# Comparing nanobody variants against leucine-responsive regulatory protein

The target is the bacterial leucine-responsive regulatory protein.

Target sequence: MLDDIDIKLLKTLQQEGRTKRNQLAELVGLSVPSVSDRLKKLEENKIIEGYYAKVNRIAFGLDILAYIHVIMESSKHYKSLITRVDKKPEILECHSVLGKGSHLIKVLVKNTEALEKLLGEIQSWPGVISTRTTFVLSTIKETTAINI

Starting nanobody, numbered sequentially along the chain: EVQLVESGGGVVQPGGSLRLSCAASGFTFSDSSMYWYRQAAGIERELIASIYSSGGTHYVDSVKGRFTISRDNSENTMYLQMNSLRAEDTGLYYCARMEFRIVGGGTLSLENVFYWGQGTLVTVSS

Backbone model:
Amino acid sequence: MLDDIDIKLLKTLQQEGRTKRNQLAELVGLSVPSVSDRLKKLEENKIIEGYYAKVNRIAFGLDILAYIHVIMESSKHYKSLITRVDKKPEILECHSVLGKGSHLIKVLVKNTEALEKLLGEIQSWPGVISTRTTFVLSTIKETTAINI
Amino acid sequence: EVQLVESGGGVVQPGGSLRLSCAASGFTFSDSSMYWYRQAAGIERELIASIYSSGGTHYVDSVKGRFTISRDNSENTMYLQMNSLRAEDTGLYYCARMEFRIVGGGTLSLENVFYWGQGTLVTVSS
Repeated sequence: MLDDIDIKLLKTLQQEGRTKRNQLAELVGLSVPSVSDRLKKLEENKIIEGYYAKVNRIAFGLDILAYIHVIMESSKHYKSLITRVDKKPEILECHSVLGKGSHLIKVLVKNTEALEKLLGEIQSWPGVISTRTTFVLSTIKETTAINI
Repeated sequence: EVQLVESGGGVVQPGGSLRLSCAASGFTFSDSSMYWYRQAAGIERELIASIYSSGGTHYVDSVKGRFTISRDNSENTMYLQMNSLRAEDTGLYYCARMEFRIVGGGTLSLENVFYWGQGTLVTVSS
């Protein structure tokens, strides 16, 4: 399915998502139409899931980054949880996990008052027994680039 | 021992007013953020208002402009002034406090422990 040219395009785009088609074509030794066709197929097949800007949260005063473990009474309410998570822009990630708690969510809020508001809301969701918060003190590494 | 005791519920006509109280003991009230929740029959408990130790407040849209949360730190009491009451405001009203509790053994993790009162019933009917 994927060849060495596709991999080279993906590696480049993971680092510089705005690399122009002519620059990619030069890099892989193909015509611009050939590169465009390859990128279209990678996008259609969901190998490239999308293109996004990474925004500096500090510039917007979003000072609290935290992980919240959500302890649910049972799997009965997992669908409701997913729907409610999807509606909260403060929640950046939600993972179904093993161990204590059923779900791990990554949240980004302005301050501790905003966190307390969010925790109060989550506590009211169907099936939520309790939550556990792990504050992020600093982010040492954060990347969307996977090793391929 | 953390204790939260609600009072002030009752039966009121649409458009009427009630003032709920939450008497608190067993913790440093002035340092705590406090919450009001309500639960209608057959529905999950919902957060309706919060008041933080700073005095800052938050309201759910359905009560904004009609309800006012406040606190008196000298009396260890939180209040909910409910004006322009509607039938959909009927339910059991709970006060709550959240405590961040260290989870065993020197971790960066805090358990978010909620303490609840018994609730006070508000019925809005003609």

Every structure and binding effect described here is computed rather than measured.

## Design 1: Y52R

Our calculations indicate that Y52R disfavors complex formation. In the starting nanobody, our first working design, Tyr52 of CDR2 rests against the target's Glu113. Arginine might seem a natural partner for glutamate, yet the variant cannot be placed reliably, suggesting that an opposite charge does not replace the ring's packing. Tyr52 stays.

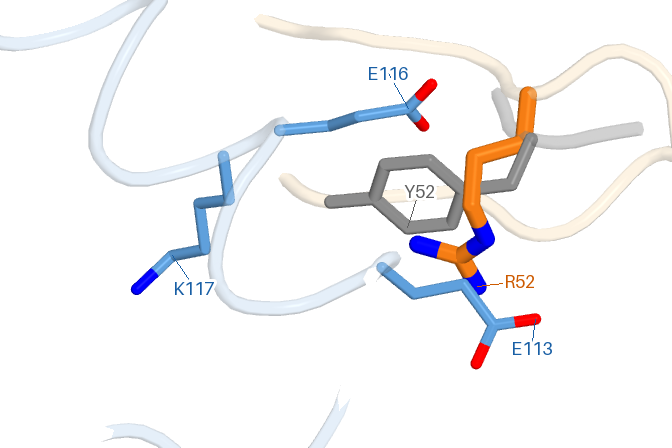
Y52R near target Glu113, Glu116 and Lys117, with the old side chain gray, the new one orange and target residues blue. These views use one predicted model apiece and draw its polar contacts as dashes; the text follows the consensus of the predictions, so the two can differ.

## Design 2: S109M

Carrying S109M, the nanobody is predicted to bind much like the working design. Ser109 in CDR3 hydrogen-bonds to target Thr134 and touches Arg132, whereas methionine only grazes Thr133 and Thr134. The binder's Glu111 replaces Val103 against target Arg132, which may offset the lost bond. Serine is retained.

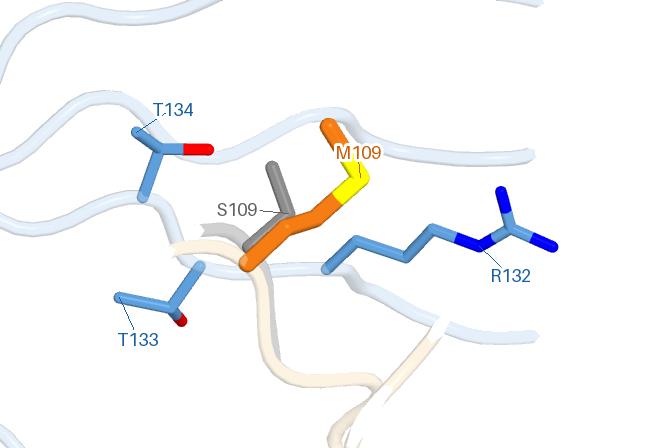
S109M beside target Arg132, Thr133 and Thr134.

## Design 3: H58Y

Relative to the working design, H58Y seems to favor complex formation in the model. Both side chains at this CDR2 position lie against target Lys117, but the larger tyrosine ring may cover the lysine's hydrocarbon stem better. H58Y joins the working design.

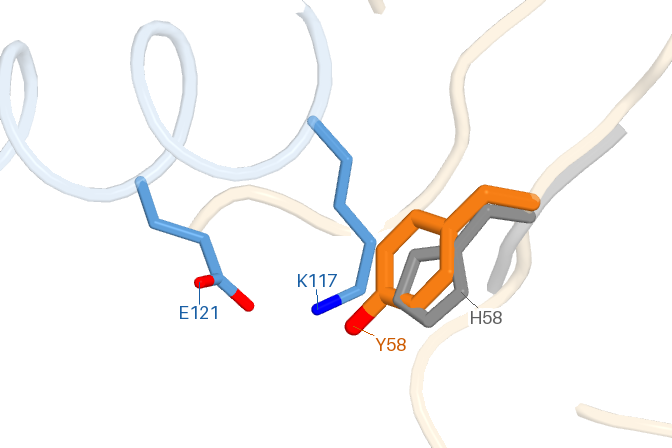
H58Y with target Lys117 and Glu121.

## Design 4: Y52K and M98N

When Y52K and M98N are introduced, predicted binding declines sharply. Tyr52 had been touching target Glu113 and Glu116, with Met98 of CDR3 also against Glu116. The variant yields no dependable complex. Lost packing is a plausible cause, but the two effects cannot be separated, and neither mutation is kept.

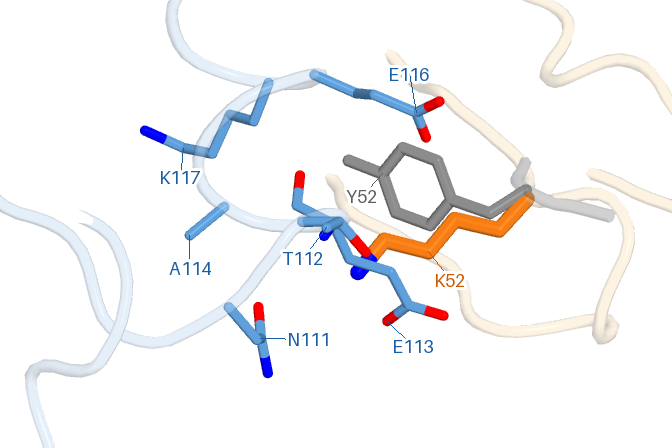
Y52K, laid onto the earlier design's pose, near target Glu113, Glu116 and Lys117.

## Design 5: S33A

The S33A change is computed to be about neutral for binding. Ser33 in CDR1 hydrogen-bonds to target Glu116, which alanine hardly reaches, so that bond apparently contributes little. The working design is unchanged.

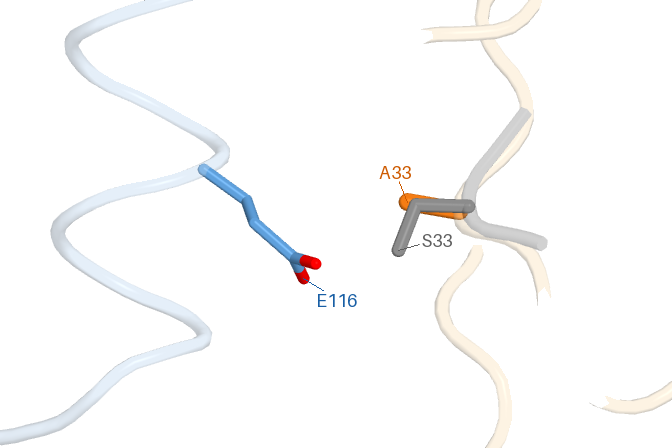
S33A beside target Glu116.

## Design 6: S33I and Y52K

For predicted binding, S33I with Y52K is strongly detrimental. The pair removes both the serine's hydrogen bond to target Glu116 and the ring lying against Glu113 and Glu116, and no convincing binding arrangement emerges. Either mutation could be responsible, and both are dropped.

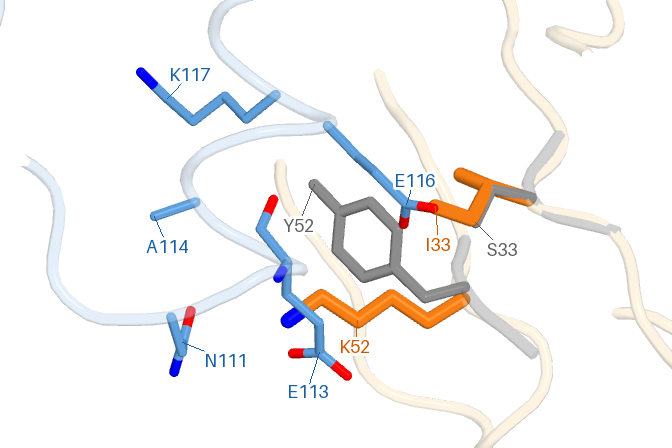
S33I and Y52K, laid onto the earlier design's pose, near target Glu113, Glu116 and Lys117.

## Design 7: S33R and Y52R

Our calculations indicate that S33R with Y52R strongly disfavors complex formation. Arginines replace the serine and tyrosine facing the target's acidic Glu113 and Glu116, yet the nanobody's placement becomes uncertain. As in design 1, shape may matter more than complementary charge along this helix. Neither is adopted.

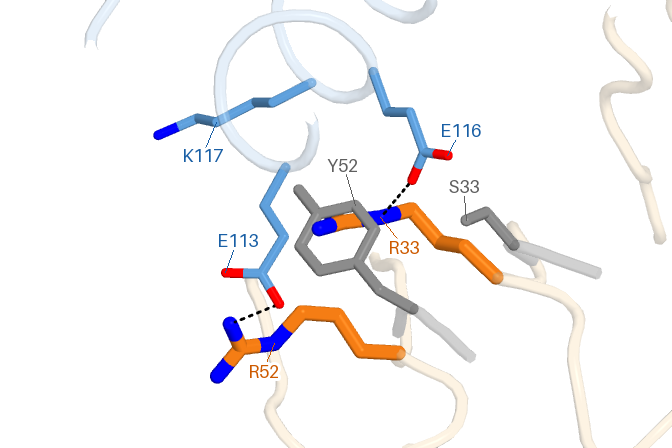
S33R and Y52R with target Glu113, Glu116 and Lys117.

## Design 8: L110Y

Carrying L110Y, the nanobody is expected to bind better than the working design. This CDR3 position keeps its backbone hydrogen bond to target Thr133 and its contact with Phe135. The binder's Phe100 now also reaches Phe135, and its Asn112 meets target Arg132. A cluster of aromatic rings may explain the gain, and Tyr110 is carried forward.

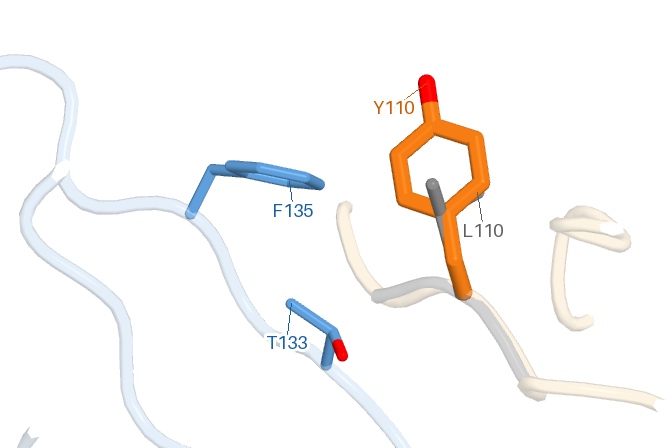
L110Y beside target Thr133 and Phe135.

## Design 9: Y52D

Relative to the working design, Y52D is predicted to disfavor complex formation greatly. A short, negative side chain replaces the ring against target Glu113 and Glu116, and the complex cannot be modelled with confidence. Repulsion may contribute, but arginine also fares worse, so losing the ring is the likelier common cause. Tyr52 remains.

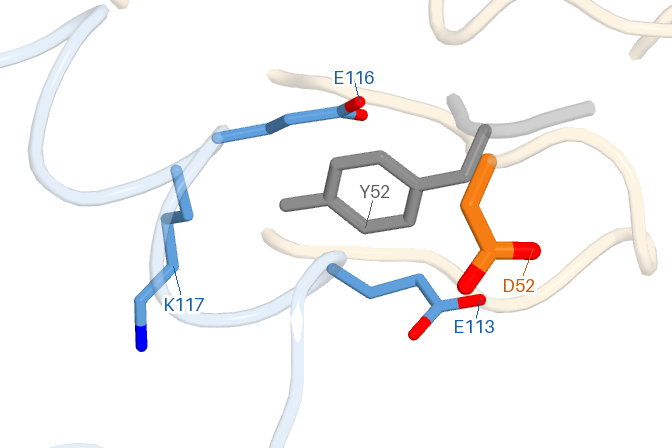
Y52D near target Glu113, Glu116 and Lys117.

## Design 10: S33Y

When S33Y enters the working design, computed binding declines. Tyrosine leans on target Glu116 instead of hydrogen-bonding to it. Since alanine gives up the same bond without evident cost, bulk is the more probable problem. The mutation is set aside.

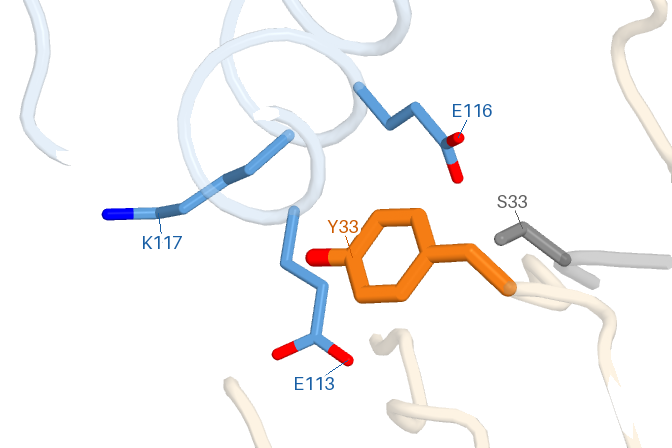
S33Y with target Glu113, Glu116 and Lys117.

## Design 11: Y52F and Y110L

Together, the Y52F and Y110L changes hurt predicted binding. Phe52 preserves the contacts with target Glu113 and Glu116, and Leu110 those with Thr133 and Phe135. The binder's Trp116 gains contact with target Gln123, but its Phe100 loses Phe135. Reversing design 8 may account for the decline, leaving the role of Tyr52's hydroxyl unresolved. Both tyrosines stay.

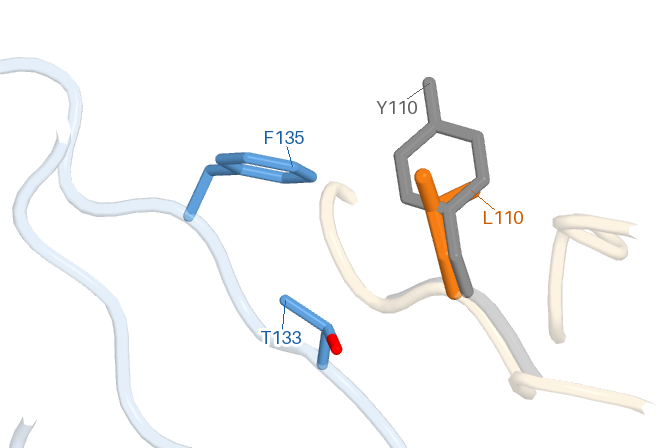
Y110L beside target Thr133 and Phe135.

## Design 12: F114L

For modelled binding, F114L is highly detrimental. Phe114 in CDR3 covers target Gly120 and Gln123, while leucine reaches only Gln123. Glycine leaves an open patch on a helix, which a flat ring probably fills well. The binder also loses the Phe100 and Asn112 contacts gained in design 8, and new ones from Met98 to target Leu119 and Asn112 to target Gln123 do not compensate. Phe114 is retained.

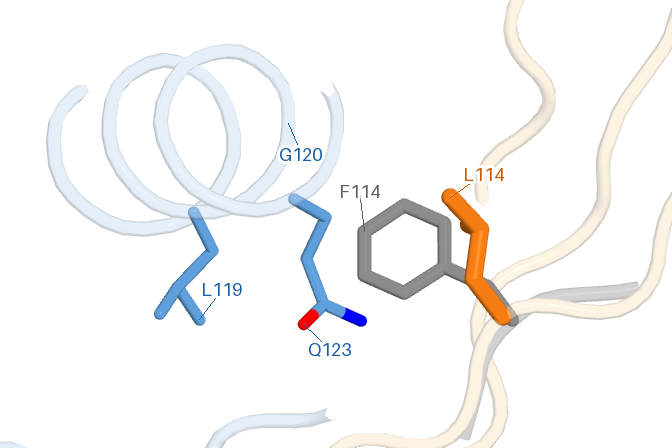
F114L with target Leu119, Gly120 and Gln123.

## Design 13: S109Y and E111R

Our calculations indicate that S109Y with E111R heavily disfavors complex formation. In CDR3, Ser109 had bonded to target Thr134, while Glu111 brushed Thr131 and Arg132. The variant has no trustworthy placement, so crowding by tyrosine and repulsion between arginines are only possibilities. Both mutations are discarded.

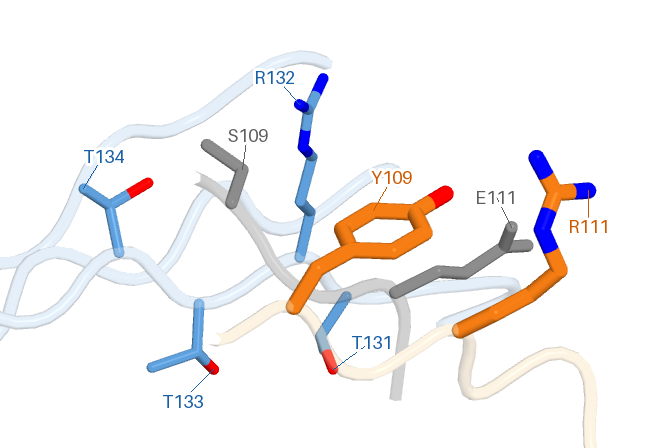
S109Y and E111R along target Thr131, Arg132, Thr133 and Thr134.

## Design 14: Y52D and Y110H

Carrying Y52D and Y110H, the nanobody is predicted to bind far worse. It gives up the tyrosines facing the target's glutamates and Phe135, and its position becomes unclear. Y52D alone is already very damaging, so this says little about histidine. Neither is kept.

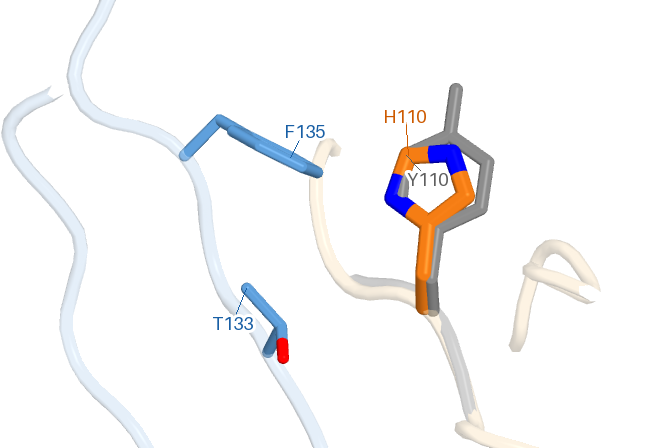
Y110H beside target Thr133 and Phe135.

## Design 15: F100M and S109T

Relative to the working design, F100M with S109T seems to favor the computed complex. Phe100 in CDR3 touched target Leu115, Glu116, Leu119 and Phe135, whereas methionine settles against Thr133 and Phe135 on the strand. Thr109 preserves the hydrogen bond to target Thr134, though the binder's Asn112 loses Arg132. Methionine's flexibility or threonine's preference for extended backbones could help, but neither is tested alone. Both are adopted.

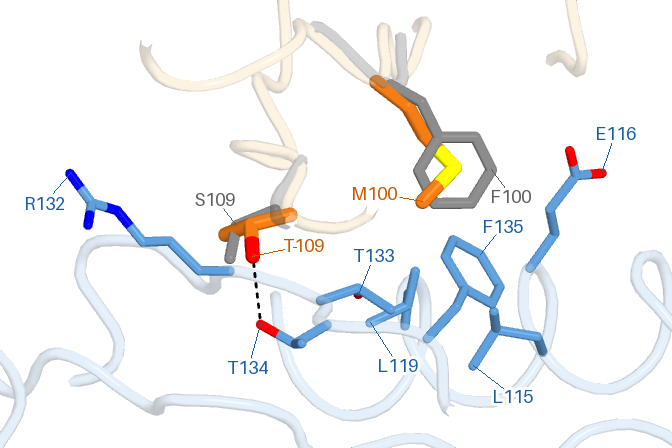
F100M and S109T with target residues including Leu119, Thr133, Thr134 and Phe135.

## Design 16: S33A and I102P

When S33A and I102P are introduced, predicted binding improves. Ala33 trades the hydrogen bond to target Glu116 for packing, and the binder's Thr109 gains contact with target Arg132. Position 102 in CDR3 makes no lasting contact before or after, though proline might stiffen the loop. S33A was neutral in an earlier background, which hints at a role for proline without proving it. Both enter the working design.

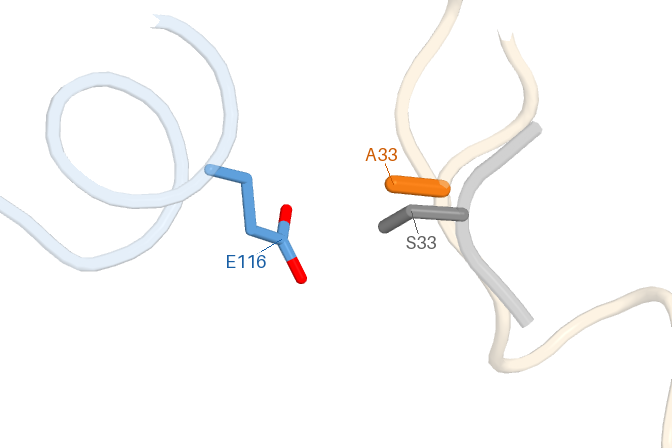
S33A next to target Glu116.

## Design 17: A33H and F114S

The A33H and F114S changes severely hurt predicted binding. One enlarges the side chain against target Glu116, the other strips the ring from Gly120 and Gln123, and no reliable complex results. Designs 10 and 12 make both suspect, and neither is kept.

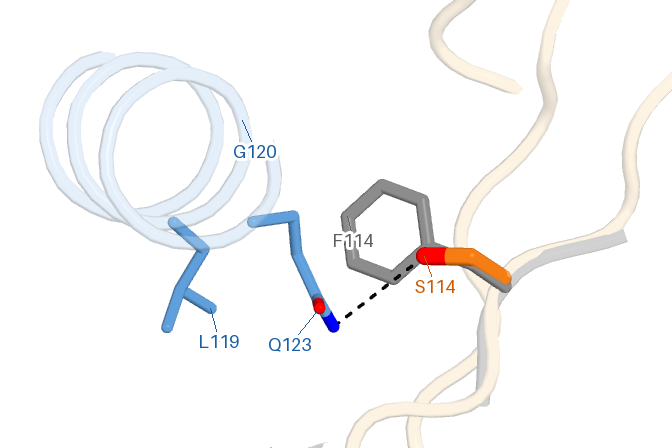
F114S with target Leu119, Gly120 and Gln123.

## Design 18: M98Y

For computed binding, M98Y is very detrimental. Met98 now only skims target Glu116 and Leu119. Tyrosine presses against both, while the binder's Thr109 loses target Arg132. These contacts do not readily explain so large a decline. Met98 stays.

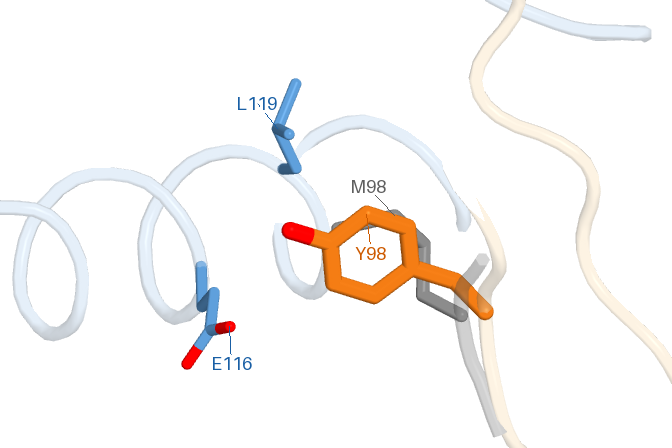
M98Y beside target Glu116 and Leu119.

## What this target wants from a binder

Design 16 is the best overall and is predicted to bind far better than the start, with a confidently modelled interface. It carries S33A, H58Y, F100M, I102P, S109T and L110Y.

Final sequence: EVQLVESGGGVVQPGGSLRLSCAASGFTFSDSAMYWYRQAAGIERELIASIYSSGGTYYVDSVKGRFTISRDNSENTMYLQMNSLRAEDTGLYYCARMEMRPVGGGTLTYENVFYWGQGTLVTVSS

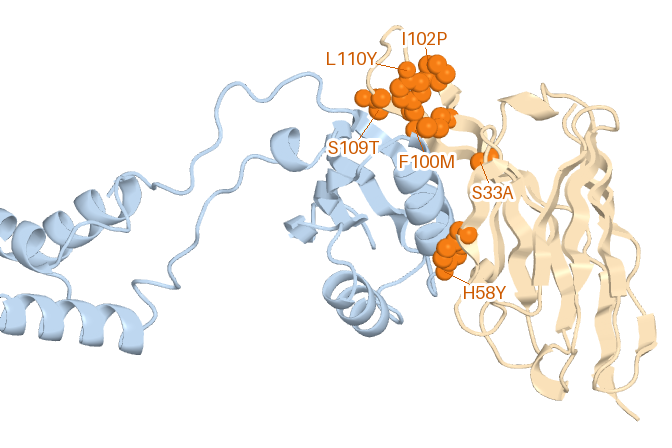
The final complex, with the target pale blue, the binder pale orange and side chains that differ from the start as orange spheres.

Along the target's helix, the predictions favor aromatic binder residues: Tyr52 against Glu113 and Glu116, Tyr58 against Lys117, and Phe114 over Gly120 and Gln123. Binder position 33 suits a small alanine or serine. The nanobody's Tyr35 and Tyr37 hydrogen-bond to the helix backbone, although neither is varied here.

Along the target's strand, the modelled CDR3 pairs backbone to backbone through Leu108, Tyr110 and Asn112, and its Glu111 forms a salt bridge with target Arg132. The predictions prefer Tyr110 against target Phe135, along with the combination of flexible Met100 and hydrogen-bonding Thr109. Pro102 is favored in company with Ala33.

In the binder, the predictions argue against either charge at position 52, bulk at 33, tyrosine at 98 and loss of the ring at 114. Even beside the target's glutamates, they favor a well-fitting side chain over an added positive charge.